The target is a DUF35 domain-containing protein from Methanobacteriales.

Target sequence: MSQWKEVKREEEQNEKPNFWEPNVVGETLQGTYIDIEEDVGQFKSKLYTIRTSEGEVKVWGSTVLDGLMEKVDLGVEVRITFKGKQPSKSGKNPWKDFKVEYR

Starting antibody Fv, numbered sequentially along each chain (H: for heavy, L: for light, no prefix for the target): VH: QITLKESGPTLVKPTQTLTLTCTVSGFSLTDHAVHWIRQPPGKALEWLGVIYEDDDKRYNAAFMSRLTITKDNSKNQVVLTMNNMDPVDTATYYCARGITESPGGFYWGQGTLVTVSS VL: DIQMTQSPSSLSASVGDRVTITCKASQDIIFLLAWYQQKPGKAPKLLIYDASTRHTGVPDRFSGSGYGTDFTFTISSLQPEDIATYFCQQDYSSPLTFGQGTKLEIK

Backbone model:
Amino acid sequence: MSQWKEVKREEEQNEKPNFWEPNVVGETLQGTYIDIEEDVGQFKSKLYTIRTSEGEVKVWGSTVLDGLMEKVDLGVEVRITFKGKQPSKSGKNPWKDFKVEYR
Amino acid sequence: QITLKESGPTLVKPTQTLTLTCTVSGFSLTDHAVHWIRQPPGKALEWLGVIYEDDDKRYNAAFMSRLTITKDNSKNQVVLTMNNMDPVDTATYYCARGITESPGGFYWGQGTLVTVSS
Amino acid sequence: DIQMTQSPSSLSASVGDRVTITCKASQDIIFLLAWYQQKPGKAPKLLIYDASTRHTGVPDRFSGSGYGTDFTFTISSLQPEDIATYFCQQDYSSPLTFGQGTKLEIK
């Protein structure tokens, strides 16, 4: 006599976070700044989480963005605008420029 | 061309201290971190630790009490020191540098097998 | 520490077969997972980073997918030179950790 076995529903898959990786000058991400993770990966990157009306979006840190974001508190609404890549001195890779606004 | 090369003893007795040197070329230690990773024969790779360009260091907690990583930027050398070696520490030891263009990946040295036995 | 559990531990397949290897992380690592090929006596060779992106020069028969904790590596048409051990690595947090590997053999 076989025992009854419960069919387990698939674990509800959390909606996978989207990443904001801007390519076009003027591209904008707006939402509530809800989290930062530090020391992510071998390069000790920062990873920001912005809650938008369409879900949570992750943004990788960078030199300029990190400097701007550290002036903004968790829980405020932000608008991050990509300003393009700028040439660097002395053979370093081009750096990404941003504008960060909050309210 | 980015290269890393491990050098040092290939045979160490139990309780002795292992010292391995990683000599790098094609990049500056002031611009890139160097990791130490080992592989016991037939087993998974084990990350040991890293020294960053600004001398910040991170060690795997499992080895932290006996592991030291140092560097000399002018000599292009990174040094691994591991105290109190045991036969279970027999492994191929690699130094490695992260690949900026392929994050999560490494440029690996050729590796050096260190045998710990009486 | 994030444990990487890989299956199967060994696999035998014929030239031309589709091969699938899985890797499960004990915690969410988003997509920060790499796949390596290692032949006996050699340093690991990076194949896939960020779960699904091929490293420069890697043939397109190698692919990866997954997000969160469950990841899959595929060789679409096995070639004789693909005999090796394959393993995953998470690049989410220290200590960086590796799967124990899948030894792939040709029948």

All structures and changes in binding described here are computed predictions, and none has been measured in the lab.

Q: What happens with H:G98P, in CDR-H3?

A: The swap is predicted to diminish binding. The glycine only grazes Q42 and F43 on the target, yet with proline the antibody cannot be placed with confidence. Proline adds bulk and restricts the backbone, so it may disturb the shape of the loop. The starting design remains the parent sequence, the one each variant is built on and compared with.

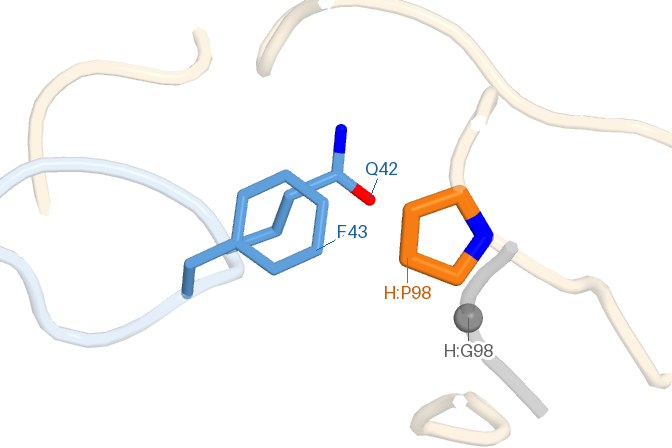
H:G98P beside Q42 and F43, with the old side chain in gray, the new one in orange and target residues in blue. Throughout, dashed lines are the polar contacts of just the one model drawn; the description keeps to bonds found in a majority of the models.

Q: How does L:L32T, in CDR-L1, fare?

A: It is predicted to be harmful. Leucine rests against the target's W60, a natural pairing of a greasy side chain with an aromatic ring. The threonine variant has no reliable binding mode, perhaps because a shorter, more polar residue covers that ring poorly. Leucine stays.

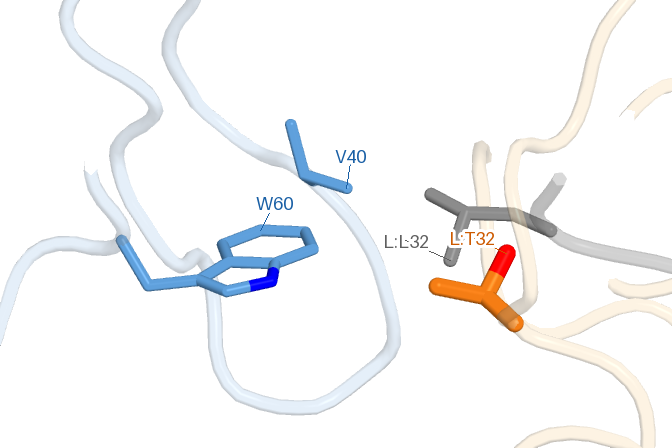
L:L32T with the target's V40 and W60.

Q: What about H:Y52L, in CDR-H2?

A: This swap is predicted to diminish binding, and it is dropped. Tyrosine does two jobs here, hydrogen bonding to the backbone of Q42 and lying against K44. A leucine side chain cannot form that bond and has no flat face to offer the lysine, which may be why the variant's position on the target is uncertain.

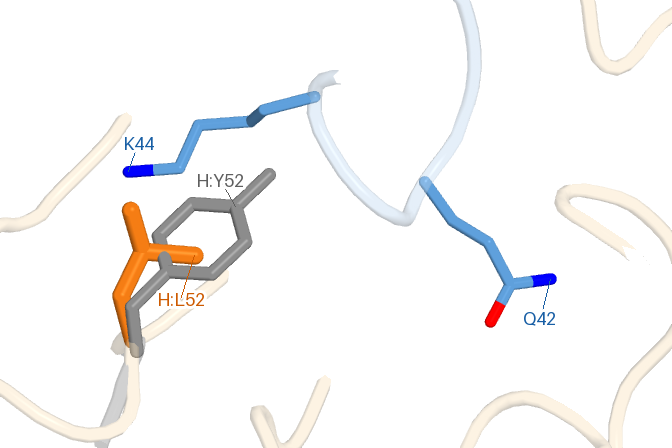
H:Y52L overlaid on the parent's pose, near Q42 and K44.

Q: What does L:L96F do in CDR-L3?

A: It is predicted to boost binding greatly. Leucine hardly reaches Q42, whereas phenylalanine settles against both G41 and Q42. Glycine leaves its backbone exposed, and a broad ring plausibly fills space there that leucine leaves open.

Other contacts shift too. H:P103 gains a backbone-to-backbone hydrogen bond with Q42 and leans on F43, while L:I30 now meets W60. In exchange, L:D91 gives up its packing against G41 and Q42 and its hydrogen bond to the Q42 backbone. The benefit may therefore come partly from this wider adjustment. L:L96F is carried forward in the new parent sequence.

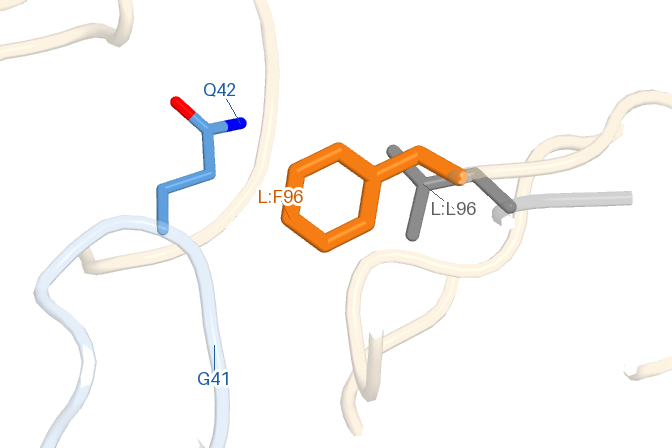
L:L96F next to the target's G41 and Q42.

Q: How does the design respond to H:D56I, in CDR-H2?

A: The change is predicted to be harmful. Aspartate forms a salt bridge with K44, while isoleucine only brushes that lysine. Leaving the positive charge without this partner is the likely cost, and the parent sequence keeps its aspartate.

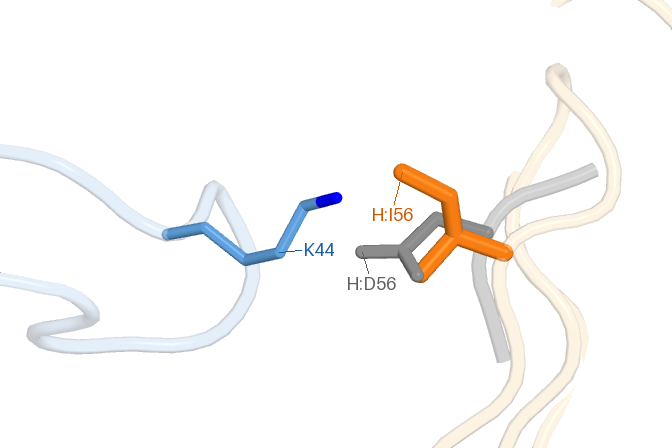
H:D56I and the target's K44.

Q: What comes of L:F31K, in CDR-L1?

A: It is predicted to be harmless, with binding about unchanged. Phenylalanine touches K16, F19 and W60. Lysine keeps only F19 of these but adds a salt bridge to E21. Elsewhere, L:I30 leaves W60, and L:D50 loses both its packing and its salt bridge with K16. The new charge pair may roughly offset those losses. With no net gain, the swap is not kept.

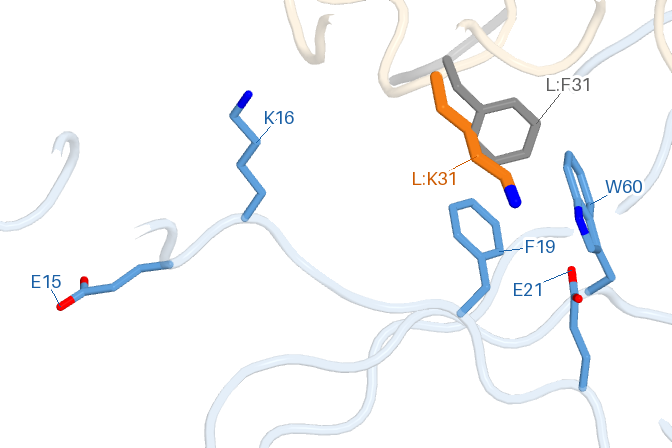
L:F31K among E15, K16, F19, E21 and W60 of the target.

Q: And next door in CDR-L1, what about L:I30M?

A: Methionine is predicted to diminish binding sharply. Isoleucine sits against the rings of F19 and W60, and methionine contacts L47 instead. L:D50 also loses its packing and salt bridge with K16, and L:S52 parts from E15. A long, flexible chain seems a poor substitute for a compact, branched one, even though both are hydrophobic. Isoleucine stays.

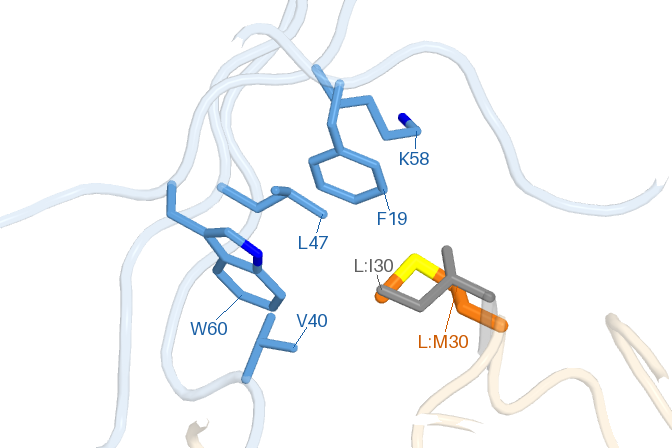
L:I30M with the target's F19, V40, L47, K58 and W60.

Q: What is the effect of H:R58V, in CDR-H2?

A: It is predicted to be very harmful. Arginine makes a salt bridge with D39, although it also lies close to the like charge of K44. Valine removes both the attraction and the possible repulsion, and no trustworthy complex emerges. This suggests that reaching D39 is worth more than relief from K44. The parent sequence stands.

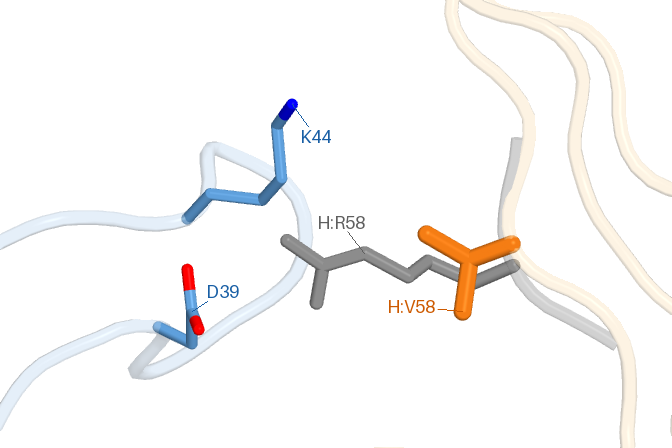
H:R58V superimposed on the parent's pose, with D39 and K44.

Q: How does L:I30W turn out?

A: The prediction is for greatly diminished binding, so the swap is set aside. Tryptophan could in principle stack with F19 and W60, the rings that isoleucine touches, but the variant finds no convincing position on the target. Its double ring may be too large for the space.

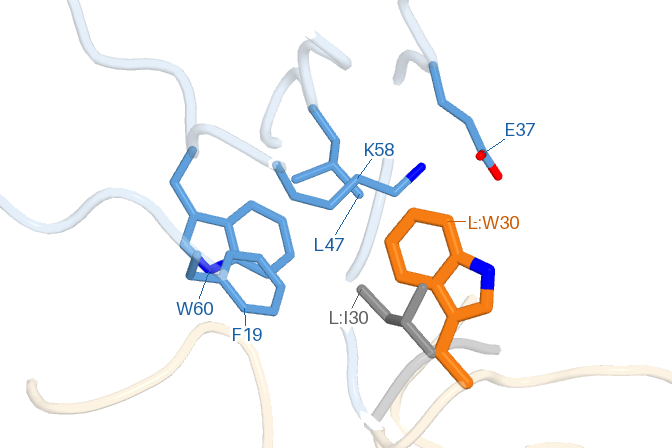
L:I30W amid the target's F19, E37, L47, K58 and W60.

Q: What if the tryptophan goes one position along, as L:F31W?

A: This variant is predicted to diminish binding steeply. Tryptophan retains phenylalanine's contacts with K16, F19 and W60 and adds P17. However, L:D50 no longer packs against K16, nor L:S52 against E15. The larger ring may nudge CDR-L2 away, though these modest changes do not fully explain so large a drop. The swap is discarded.

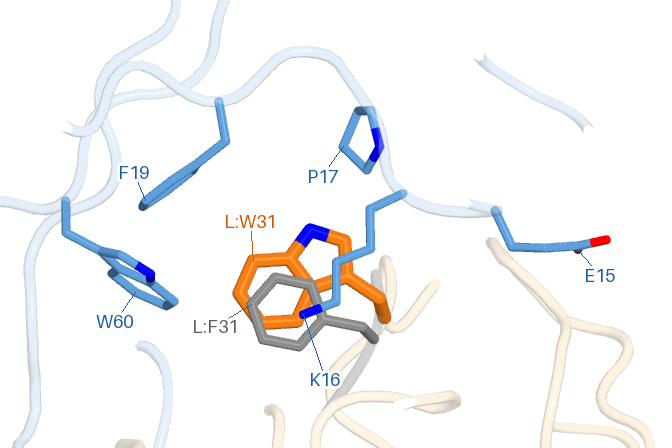
L:F31W alongside E15, K16, P17, F19 and W60 of the target.

Q: Where does L:I30K leave the design?

A: Lysine is predicted to be highly harmful here and is not adopted. The bound arrangement becomes too uncertain to read contacts from. A reasonable guess is that a flexible, charged chain cannot replace isoleucine against F19 and W60, and the target's nearby K58 may repel it as well.

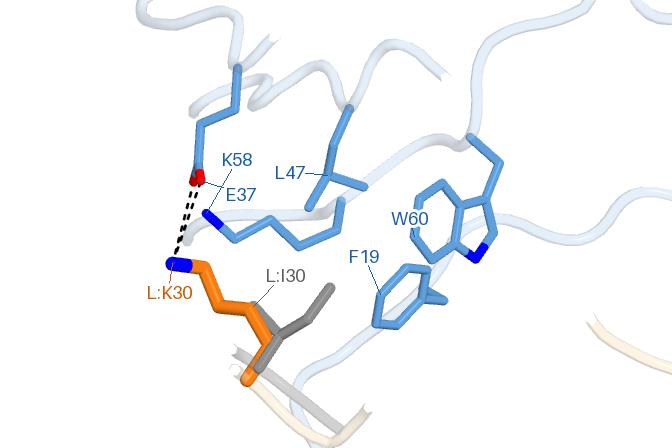
L:I30K in the neighborhood of F19, E37, L47, K58 and W60.

Q: Back in CDR-L3, what does L:F96T do?

A: It is predicted to diminish binding severely. The ring that covers G41 and Q42 gives way to a small polar group, and the antibody no longer has a well-defined place on the target. Together with the leucine comparison, this suggests the site needs a large side chain to reach the target's loop. Phenylalanine remains.

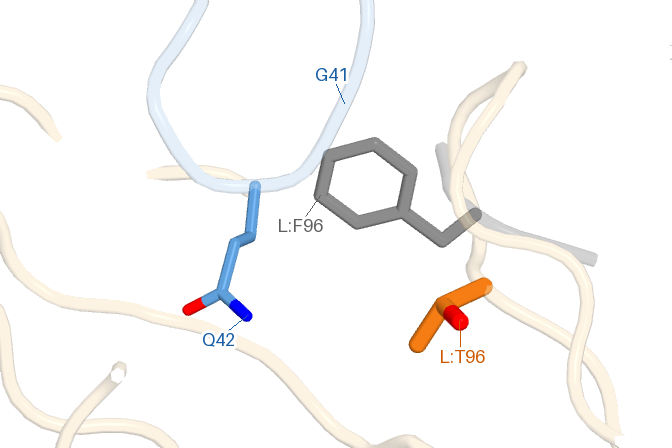
L:F96T beside G41 and Q42 of the target.

Q: What happens when CDR-H2 takes H:R58Y?

A: The swap is predicted to be very harmful. Tyrosine is much longer than valine and can hydrogen bond, but it likewise yields no dependable complex. Neither replacement carries a positive charge, which points to the salt bridge with D39 as arginine's likely contribution. Arginine is retained.

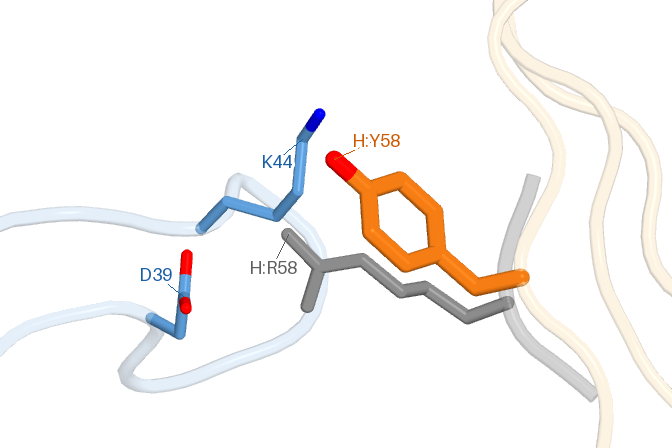
H:R58Y laid over the parent's pose, next to D39 and K44.

Q: How does H:Y52L behave now that the parent sequence carries L:L96F?

A: In this background it is predicted to diminish binding greatly, and it is again left out. The variant cannot be placed reliably. In the current parent sequence, tyrosine rests on K44 without the earlier hydrogen bond to Q42, so that bond cannot be the whole story. The ring itself probably matters.

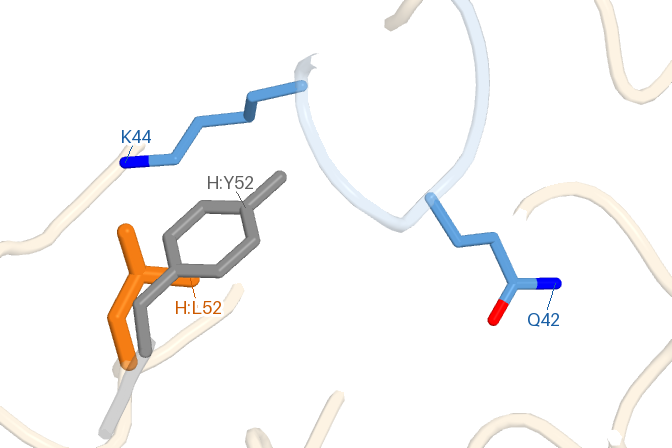
H:Y52L overlaid on the pose of the L:L96F parent, with Q42 and K44.

Q: What follows from L:Y92E, in CDR-L3?

A: Glutamate is predicted to be strongly harmful. Tyrosine hydrogen bonds to E37, nestles against E37 and V40, and pairs its backbone with that of G41. The variant's binding mode is unresolved, but glutamate would remove the ring and bring a negative charge toward the acidic E37. Either could account for the result. Tyrosine stays.

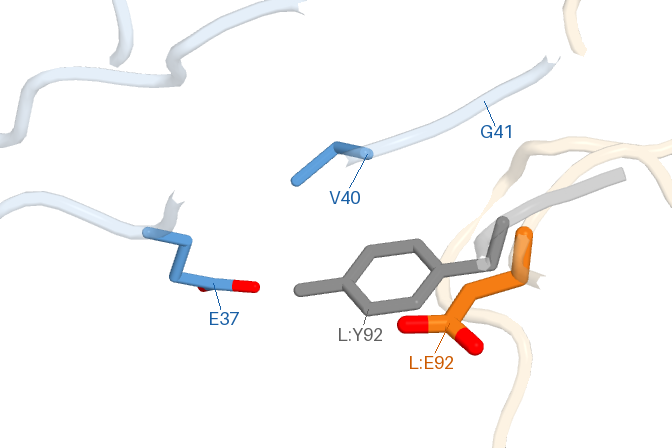
L:Y92E with the target's E37, V40 and G41.

Q: What about L:I30T?

A: Binding is predicted to diminish markedly. Threonine branches close to the backbone just as isoleucine does, but it is smaller and polar, and the variant has no credible fit to the target. Branching alone appears insufficient without the hydrocarbon surface to cover F19 and W60. The parent sequence is unchanged.

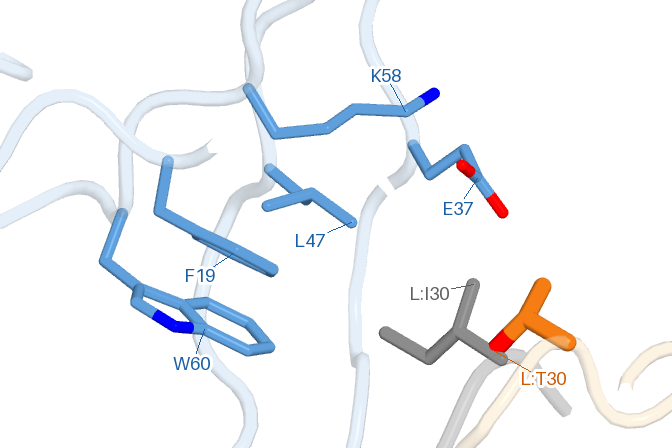
L:I30T near F19, E37, L47, K58 and W60 of the target.

Q: How does L:L32Y play out?

A: It is predicted to be very harmful and is not carried forward. Leucine lies against W60, while the tyrosine variant gives no clear picture of a complex. Since the smaller threonine also fares poorly, this position may need a nonpolar side chain of about leucine's size.

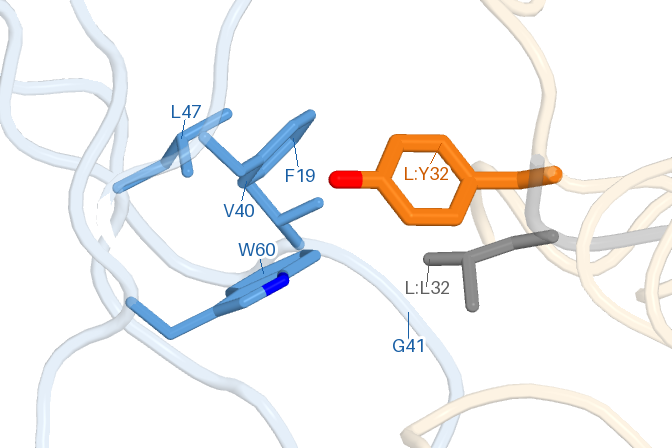
L:L32Y with F19, V40, G41, L47 and W60 of the target.

Q: What does L:F31Y do?

A: This swap is predicted to be helpful. Tyrosine preserves phenylalanine's packing against K16, F19 and W60 and adds a hydrogen bond to W60. Its hydroxyl seems to supply a polar link while leaving the ring's fit intact, without tryptophan's bulk or lysine's trade in contacts. The variant becomes the parent sequence.

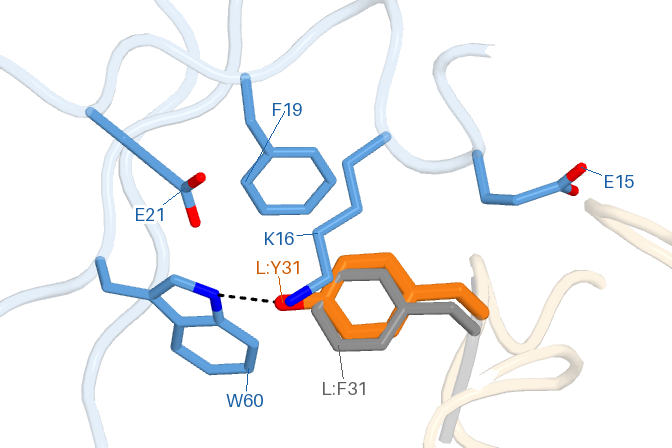
L:F31Y among the target's E15, K16, F19, E21 and W60.

The best design overall combines L:L96F and L:F31Y. It is predicted to bind far better than the starting antibody, although confidence in its modelled interface is only moderate.

Final sequence: VH: QITLKESGPTLVKPTQTLTLTCTVSGFSLTDHAVHWIRQPPGKALEWLGVIYEDDDKRYNAAFMSRLTITKDNSKNQVVLTMNNMDPVDTATYYCARGITESPGGFYWGQGTLVTVSS VL: DIQMTQSPSSLSASVGDRVTITCKASQDIIYLLAWYQQKPGKAPKLLIYDASTRHTGVPDRFSGSGYGTDFTFTISSLQPEDIATYFCQQDYSSPFTFGQGTKLEIK

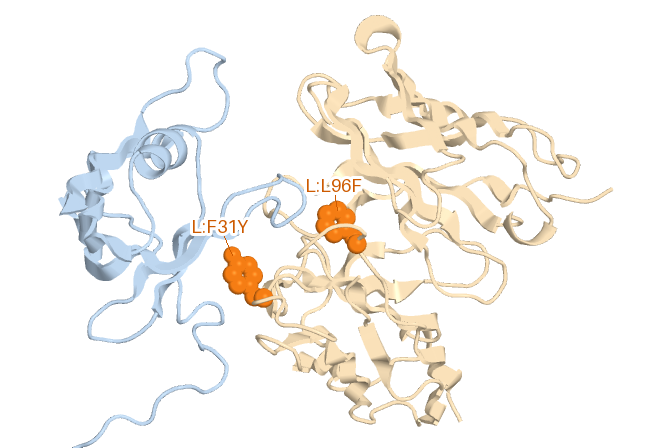
The whole final complex, with the target in pale blue, the antibody in pale orange and the side chains from L:L96F and L:F31Y as orange spheres.

The predictions favor a binder that holds the target's loop from D39 to K44 while covering the aromatic patch at F19 and W60. On the loop, they favor rings: L:F96 against G41 and Q42, H:Y52 against K44, and L:Y92 against V40, with hydrogen bonds to G41 and the nearby E37. They also favor matched charges, with H:D56 opposite K44 and H:R58 opposite D39. CDR-H3 adds backbone hydrogen bonds to Q42 through H:P103 and H:G105, along with packing from H:F106.

On the aromatic patch, the predicted preference is for closely sized side chains: a branched, nonpolar isoleucine at L:30, leucine at L:32, and a single ring at L:31, best of all a tyrosine that can hydrogen bond to W60. Salt bridges from L:D50 to K16 and from H:D31 to K92 also appear in the final model, though no swap tests them directly.

The predictions argue against proline at H:98, tryptophan at L:30 or L:31, and longer or more polar replacements at L:30 and L:32. They also argue against giving up the charges at H:56 and H:58 or the rings at H:52, L:92 and L:96.